Nanobody designs against a DUF4878 domain-containing protein

The target, a DUF4878 domain-containing protein from Bacteroidota: MHQKSKYFAFLIIFLILLSSCRISQKKNSPEYVSYQFLSHFQQMEFDEAAKYGTENTKMLIMFFKNIIGMMPPEKRDSIQIPEANVEIKKCYVYENSAKCTYIANEKTDTLDLLKIEGKWLVDLKKESKKAEKL

The starting nanobody, numbered sequentially along its chain: QVQLVESGGGLVQPGGSLRLSCAASGFDFSKSAMSWVRQAPGEGFEWVSSILDDGSTKDGDSAKGRFTTSRDDAKNTLYLQMSNLQPEDTGVYYCATLKIHPDGSIAYSWGQGTQVTVSS

Predicted structure:
């Protein structure tokens, strides 16, 4: 009785651990995190997008959220995209860094990620690639 | 090329005042929205204020009634006048700029920050 009970409990705990690991790995990939971030950001869901970003990215999202919130409603509505249009093409991973190629609104671009404490997070640069157009 | 340089931080007593400056170069300052954010030791970033190219401003909850944000387009300089400072205002203050282009693209940059310490 005790011998069979110990083996049964061990097997159940092992299966639970395997299931939790697979779910965590799927949702902790550069592809998943990039898609979640870009989709929320595109739809102006800034608080949700921020959950997938490094501290620097959270700060930049704060800029976007507050500047857009100051716009007149008609201008804000003209730039809003009601449904996300994002496709992740391929992510290249090197140690704790990743770069993902994506298509959004028929434009191809790249997104940088860092793995911090075991979690992939979007890391926007302090300066955009288009800073010369400021 | 693009440069944002914050200055004017320092040590002040509670109830004191400071004026922060952000010298901007390498872009069309007069056409750009500007923001102040801050970060306390061991904490995340907190939005302080924003100012649009037309001069309109919006303040974060912690800044209302105490801080005034202004810009001088002739000098390419953003200002933050802080009054009645409290220890909770201690942190590194950053200026940042953002422009949304008609094609939907976004350009942005932010500076290295200036330290403000409020302590008795």
């Amino acid at each position: 009785m005790h011998q069979k009970s110990k083996y049964f409990a061990f097997l159940i705990i092992f299966l639970i651990l395997l299931s939790s690991c697979r779910i965590s790995q799927k949702k902790n990939s550069p592809e998943y995190v990039s898609y979640q971030f870009l989709s929320h950001f595109q739809q102006m869901e800034f608080d949700e997008a921020a959950k997938y970003g490094t501290e620097n990215t959270k700060m930049l999202i704060m800029f976007f959220k507050n500047i857009i919130g100051m716009m007149p409603p008609e201008k804000r509505d003209s730039i809003q995209i009601p449904e996300a249009n994002v496709e992740i093409k391929k992510c290249y991973v090197y140690e704790n860094s990743a770069k993902c190629t994506y298509i959004a609104n028929e434009k191809t671009d790249t997104l940088d990620l860092l793995k911090i404490e075991g979690k992939w997070l979007v890391d926007l640069k302090k300066e955009s690639k288009k800073a010369e157009k400021l | 090329q693009v440069q944002l340089v914050e200055s004017g931080g320092g040590l002040v007593q509670p109830g004191g005042s400071l004026r922060l400056s952000c010298a901007a170069s390498g872009f069309d300052f007069s056409k750009s929205a500007m923001s102040w954010v801050r970060q306390a030791p061991g904490e995340g970033f907190e939005w302080v204020s924003s100012i649009l190219d037309d001069g309109s401003t919006k303040d974060g909850d912690s800044a209302k009634g105490r801080f005034t944000t202004s810009r001088d387009d002739a000098k390419n300089t953003l200002y933050l006048q802080m009054s009645n400072l409290q220890p909770e205002d201690t942190g590194v203050y950053y200026c940042a700029t953002l422009k949304i282009h008609p094609d939907g693209s976004i350009a942005y940059s932010w500076g290295q920050g200036t330290q403000v310490t409020v302590s008795s």

All structures and all effects of sequence changes described here are computed predictions, not measurements.

The first design makes the change Y108F in the binder's CDR3. Y108 lies against target L60, F64, E127 and S128, and hydrogen-bonds to the K125 backbone and, through its own backbone, to S128. Y108F is predicted to weaken binding. The binder shifts, and F108 touches only target L60 and F63, with none of those hydrogen bonds. Since only a hydroxyl is removed, that group probably holds the ring in place beside the target's loop.

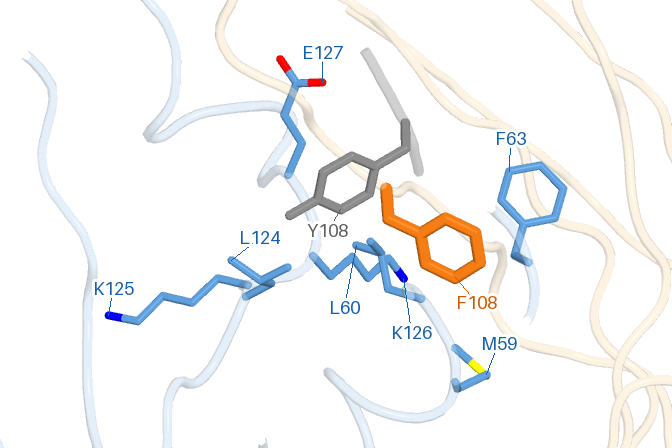
Y108F, with the old side chain in gray, the new one in orange and target residues, including L60, F63 and K125, in blue. Dashes in these pictures mark polar contacts in a single prediction; only those that persist from model to model count as bonds in the text.

The next design combines L52R+L98F+A107V+Y108D. In the starting sequence, which remains the template, L52 of CDR2 contacts target I67 and M70, L98 sits on target F63, F64 and I67, and A107 meets target K130 and L134. This sequence is predicted to bind far more loosely. No reliable pose emerges, so there are no new contacts to read. Placing charges at 52 and 108, both facing hydrophobic surface, is a plausible cause.

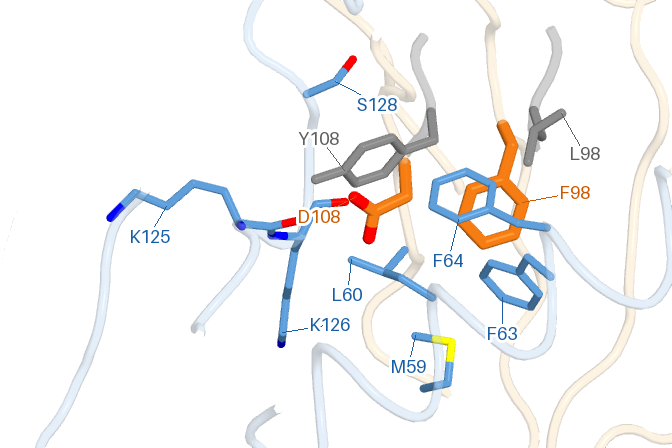
Y108D and L98F, laid onto the earlier design's pose, near target L60, F63, F64 and K125.

S56M+K58Y+A107I+Y108I alters the same two neighbors in CDR3, along with S56, which grazes target M70, and K58, which rests on it. Predicted binding suffers badly, and the binder cannot be placed with confidence. Isoleucine at 108 is hydrophobic but offers neither ring nor hydroxyl, which may matter, although the four changes cannot be separated.

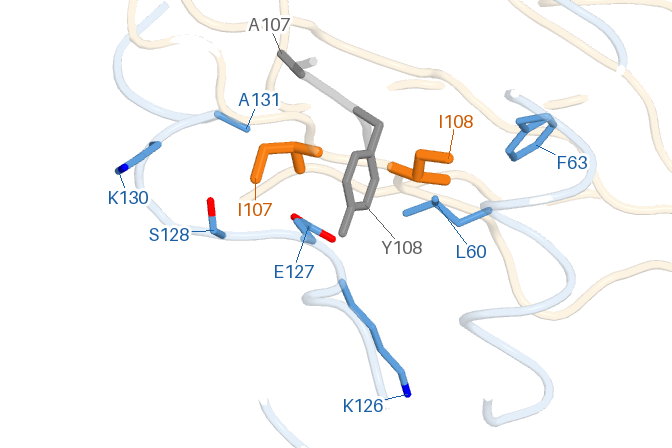
Y108I and A107I among target L60, F63, S128 and K130.

I106Y replaces a CDR3 residue that packs against target F64. The binder with I106Y is expected to bind more avidly than the template. Y106 keeps target F64 and reaches F41, while binder P102 gains a backbone hydrogen bond with target Q80 and A107 leaves target K130. The larger aromatic side chain likely bridges the two phenylalanines better. This design becomes the template.

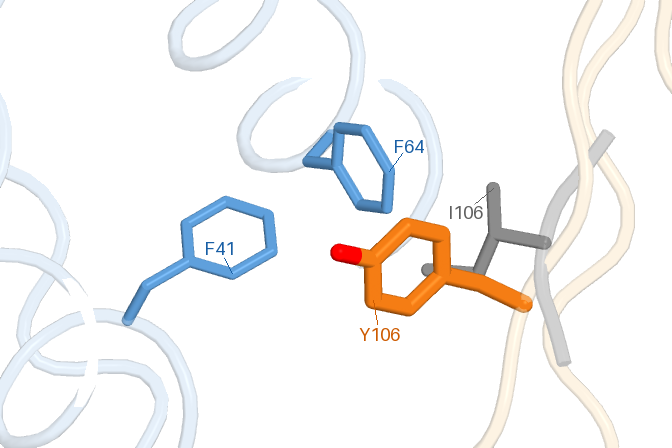
I106Y beside target F41 and F64.

L98F, now alone, enlarges the leucine that sits on target F63, F64 and I67. The change weakens binding in the prediction. F98 keeps all three partners and adds target I68, so the contacts do not explain the loss. The space against this helix may simply suit leucine's shape better than a rigid ring.

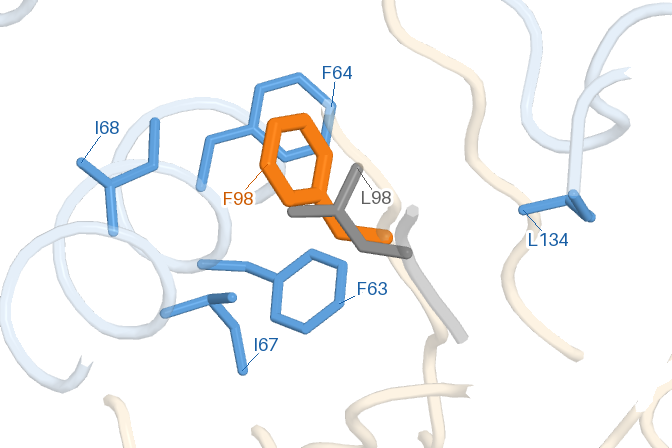
L98F with target F63, F64, I67 and I68.

S56A+T57A+H101Y+Y106I trims two CDR2 residues at the edge of target M70, replaces H101, which hydrogen-bonds to the target K133 backbone, and removes the tyrosine from target F41 and F64. This sequence is modelled as binding more loosely. Y101 bonds to the backbones of target K133 and L134, and I106 touches both phenylalanines, but the bond from binder P102 to target Q80 disappears. Undoing I106Y may account for the decline, though it is not isolated here.

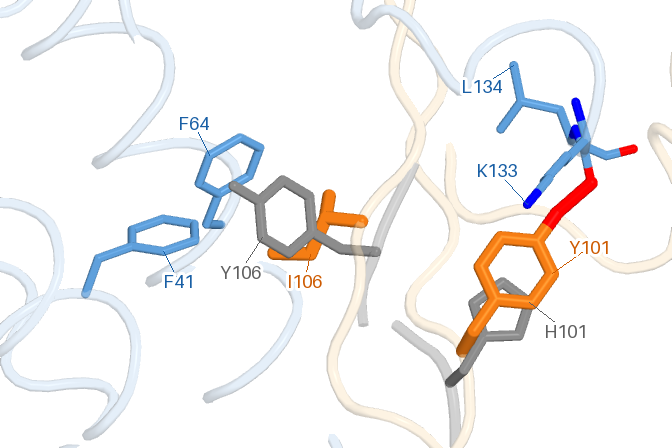
Y106I and H101Y with target F41, F64, K133 and L134.

In S50L+T97L+D103L+A107G, the original S50 contacts target M70, T97 contacts target L134, D103 brushes target Q80, and A107 lies against target K133 and L134. Computed binding suffers severely, with no dependable pose. Leucine may crowd the helix at position 50, or glycine may loosen CDR3, but neither idea can be checked without a structure.

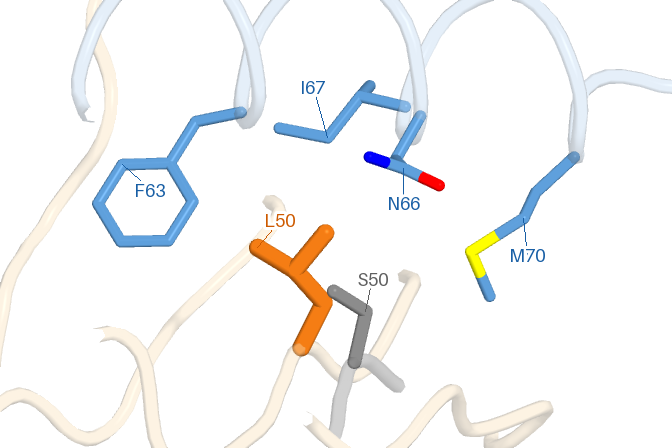
S50L near target F63, N66, I67 and M70.

L52S+S56N+L98R+S109Y changes both leucines that contact target I67, as well as the peripheral S56 and also S109, which hydrogen-bonds to target E127. This binder should, by prediction, bind far less avidly than the template. Its placement is uncertain. Serine at 52 and arginine at 98 probably cover a hydrophobic helix poorly, and burying arginine's charge would be costly.

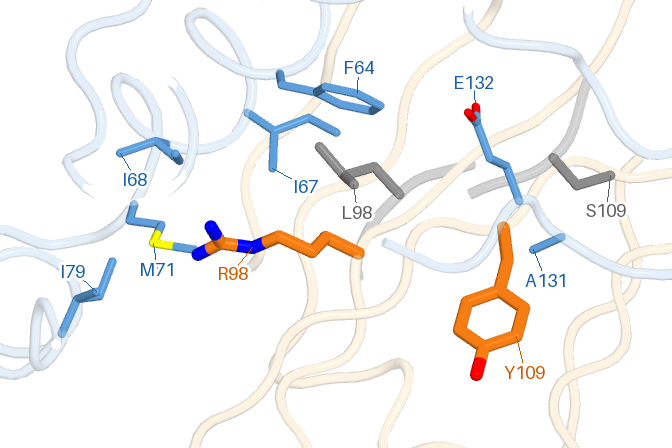
L98R and S109Y with target F64, I67, I68 and E132.

S56A by itself removes a hydroxyl from a residue that only skims target M70. It leaves predicted binding essentially unchanged. A56 is just as marginal a contact, suggesting that the serine contributes little. The template keeps S56.

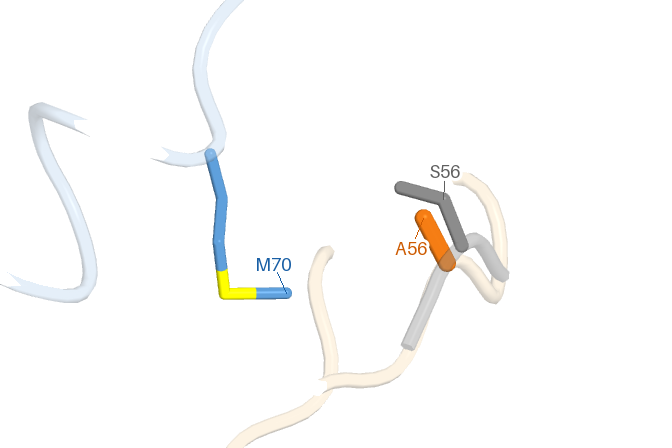
S56A next to target M70.

S56N+K58Y+G104A+Y108P revisits the two CDR2 positions by target M70, adds a methyl to G104 on the fringe of target I79 and Q80, and replaces the tyrosine bonded to target K125 and S128. The sequence is predicted to bind much more loosely, and yields no trustworthy complex. Proline lacks both the aromatic side chain and a backbone NH, making Y108P a likely contributor.

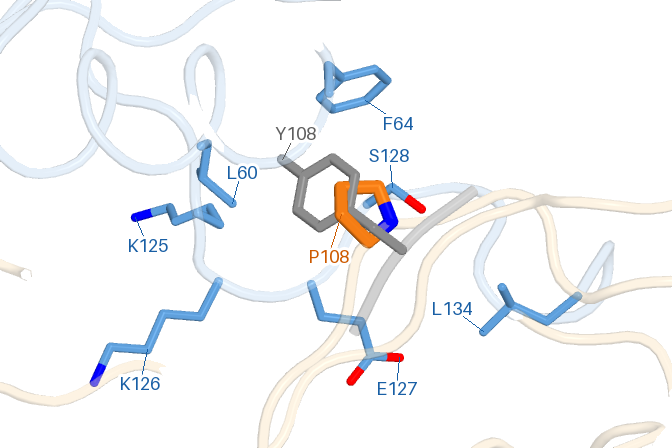
Y108P, laid onto the earlier design's pose, with target L60, F64, K125 and S128.

Y108L is a single change to that tyrosine, which in the template contacts target L60, F64 and K126 through S128. Predicted binding suffers heavily. L108 retains only target L60 and a backbone hydrogen bond to S128. The binder moves, and its framework residue V37 trades target M59 for F63. Taken with Y108F, this suggests that hydrophobicity is not enough and that the site needs tyrosine's reach and hydroxyl together.

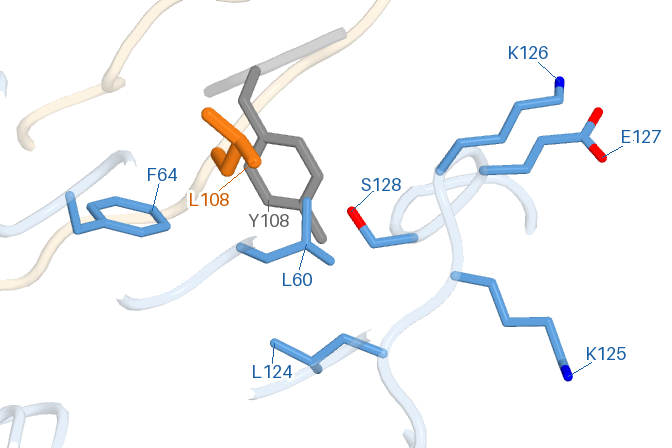
Y108L among target L60, F64, K125 and S128.

I51L+L52I+A107T+S109H swaps two aliphatic residues, I51 at the margin of target M70 and L52 on target I67 and M70. It also replaces A107, by target K133 and L134, and S109, bonded to target E127. This binder is expected to bind less avidly than the template. I52 keeps its partners and binder D53 gains a salt bridge with target K75, but H109 touches E127 without a hydrogen bond, and binder H101 loses its bond to target K133. The lost bonds may outweigh the gain.

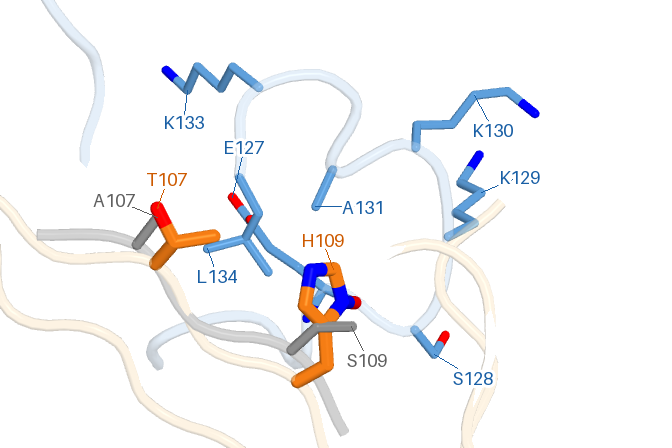
A107T and S109H along target E127, S128, K133 and L134.

S50G+T57I+T97H+K99R changes S50, which contacts target M70, T57, which hardly reaches it, and T97 and K99, which both lie against target L134. Together they strengthen binding in the prediction. The new residues themselves touch little: G50 and I57 graze target M70, H97 grazes target F63, and R99 has no consistent partner. Instead, binder W47 gains target F63 and I67, and K58 hydrogen-bonds to target N66, while V2 and F27 release target L134. Glycine may make room for the helix to settle against W47, but no single change can be credited. All four enter the template.

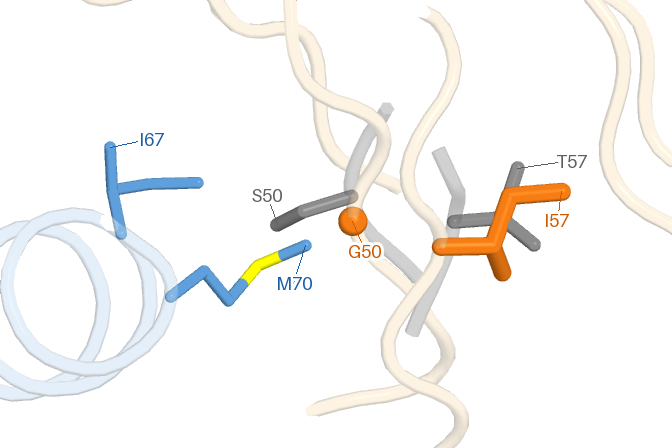
S50G and T57I beside target I67 and M70.

Y106I, alone on this template, takes the ring away from target F41 and F64. The resulting sequence is computed to bind more loosely. I106 makes only glancing contact with target F64 and S128. Tyrosine is thus favored over isoleucine in two backgrounds, probably because it fills the space by the phenylalanines more fully.

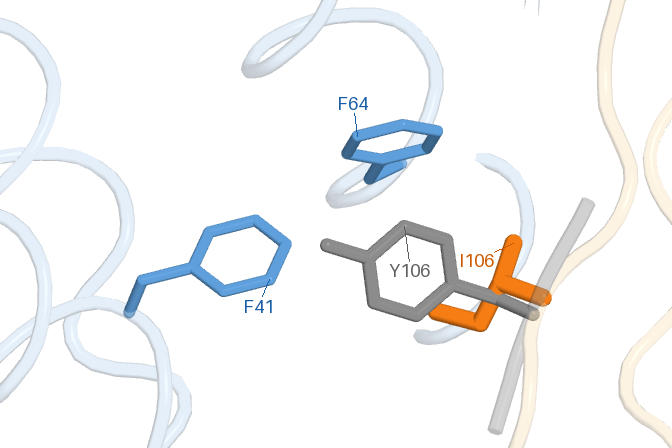
Y106I with target F41 and F64.

H101R+A107D puts charges at two positions now on the periphery, with H101 just reaching target I79 and A107 just reaching target S128 and A131. Predicted binding improves. R101 and D107 still make little contact. Elsewhere, binder D53 forms a salt bridge with target K75, I100 gains target F64, and P102 pairs with the target Q80 backbone, although W110 loses a hydrogen bond to the target K126 backbone. The benefit looks indirect, perhaps from a better seated CDR3, and aspartate may also suit the lysine-rich target loop nearby. Both changes join the template.

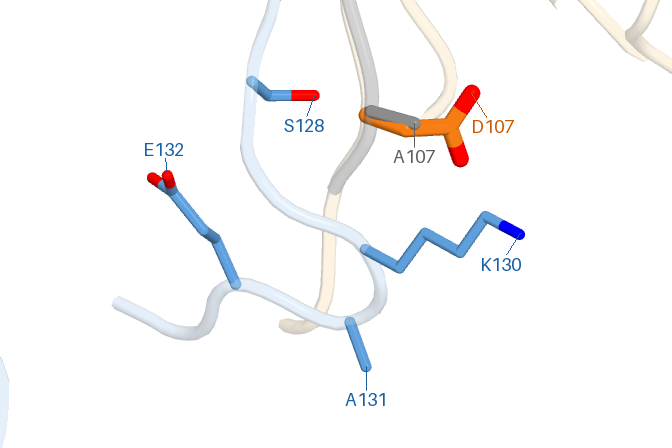
A107D near target S128, K130, A131 and E132.

S56D+L98P+Y106G+S109Y alters S56 by target M70, L98 on the target helix, S109 against target E127, and Y106, which now spans target F41, F64 and E132 through L134 and hydrogen-bonds to E132. This binder is predicted to bind far less avidly than the template. The pose shifts, P98 loses target F63, G106 scarcely touches the phenylalanines, and Y109 moves to target K129. Stripping two hydrophobic anchors while altering the flexibility of CDR3 is the likely cause.

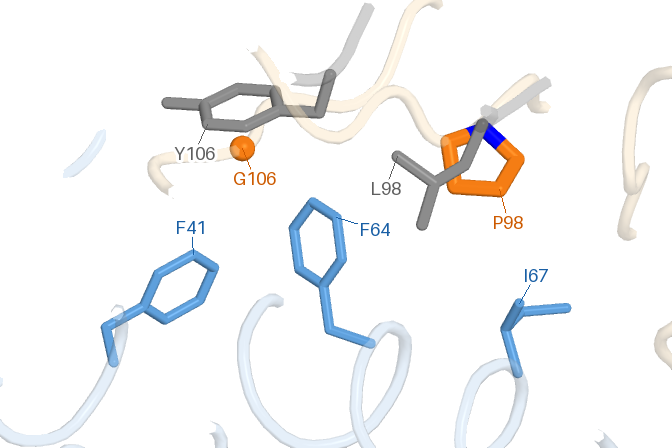
Y106G and L98P, with the old binder laid onto the new pose, by target F41, F64 and I67.

I57T+L98P+S105N+Y108W changes two marginal residues, I57 by target M70 and S105 by target E132 and K133, together with L98 on target F63, F64 and I67 and the hydrogen-bonded Y108. The combination greatly weakens predicted binding. In a shifted pose, W108 touches target L60, F64 and K126 but makes none of tyrosine's hydrogen bonds, and P98 loses target I67. The new asparagine bonds to the target's own N105, evidently without compensating. Either P98 or W108 could be responsible for the decline.

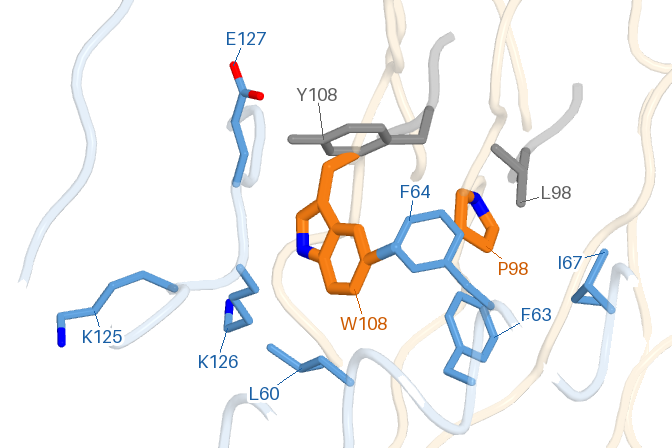
Y108W and L98P, with the old binder laid onto the new pose, among target L60, F63, F64, I67 and K125.

The best design overall is the template carrying S50G+T57I+T97H+K99R+H101R+I106Y+A107D. It is predicted to bind far better than the starting nanobody, with a confidently modelled interface.

Its sequence: QVQLVESGGGLVQPGGSLRLSCAASGFDFSKSAMSWVRQAPGEGFEWVSGILDDGSIKDGDSAKGRFTTSRDDAKNTLYLQMSNLQPEDTGVYYCAHLRIRPDGSYDYSWGQGTQVTVSS

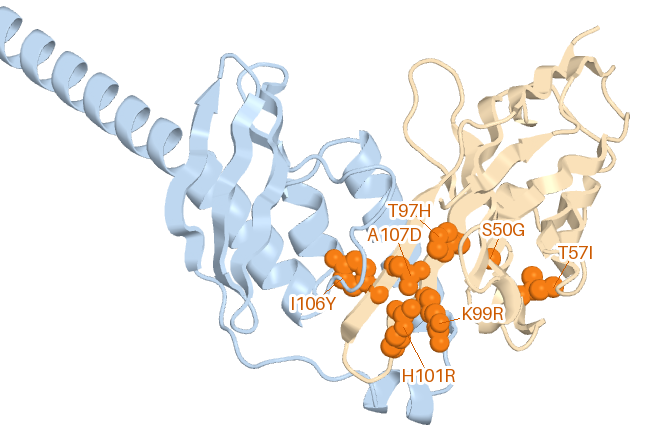
The whole final complex, with the target in pale blue, the binder in pale orange and side chains that differ from the start as orange spheres.

The predictions favor a binder that covers the target's hydrophobic helical surface from M59 to M70 and fastens the adjoining loops with hydrogen bonds. Tyrosine at binder position 108 is the clearest preference, packing on target L60 and F64 while bonding to K125 and S128. Phenylalanine and leucine each do worse alone, and every combination that replaces it does far worse. Position 106 also favors tyrosine, against target F41, F64 and E132. Position 98 prefers leucine to phenylalanine over target F63, F64 and I67.

The other hydrophobic contacts come from binder L52 and I100 and from framework V37, F45, W47 and W110, though none of these is tested alone. Around them, binder D53 pairs with target K75, K58 with N66, and the backbones of P102, G104 and W110 with target Q80, L134 and K126. Glycine at 50 and the charged pair R101 and D107 are favored only within the groups in which they appear, while position 56 accepts serine or alanine. The predictions argue against losing either tyrosine and, less directly, against proline at 98 or 108 or charges facing the hydrophobic helix at 52, 98 or 108.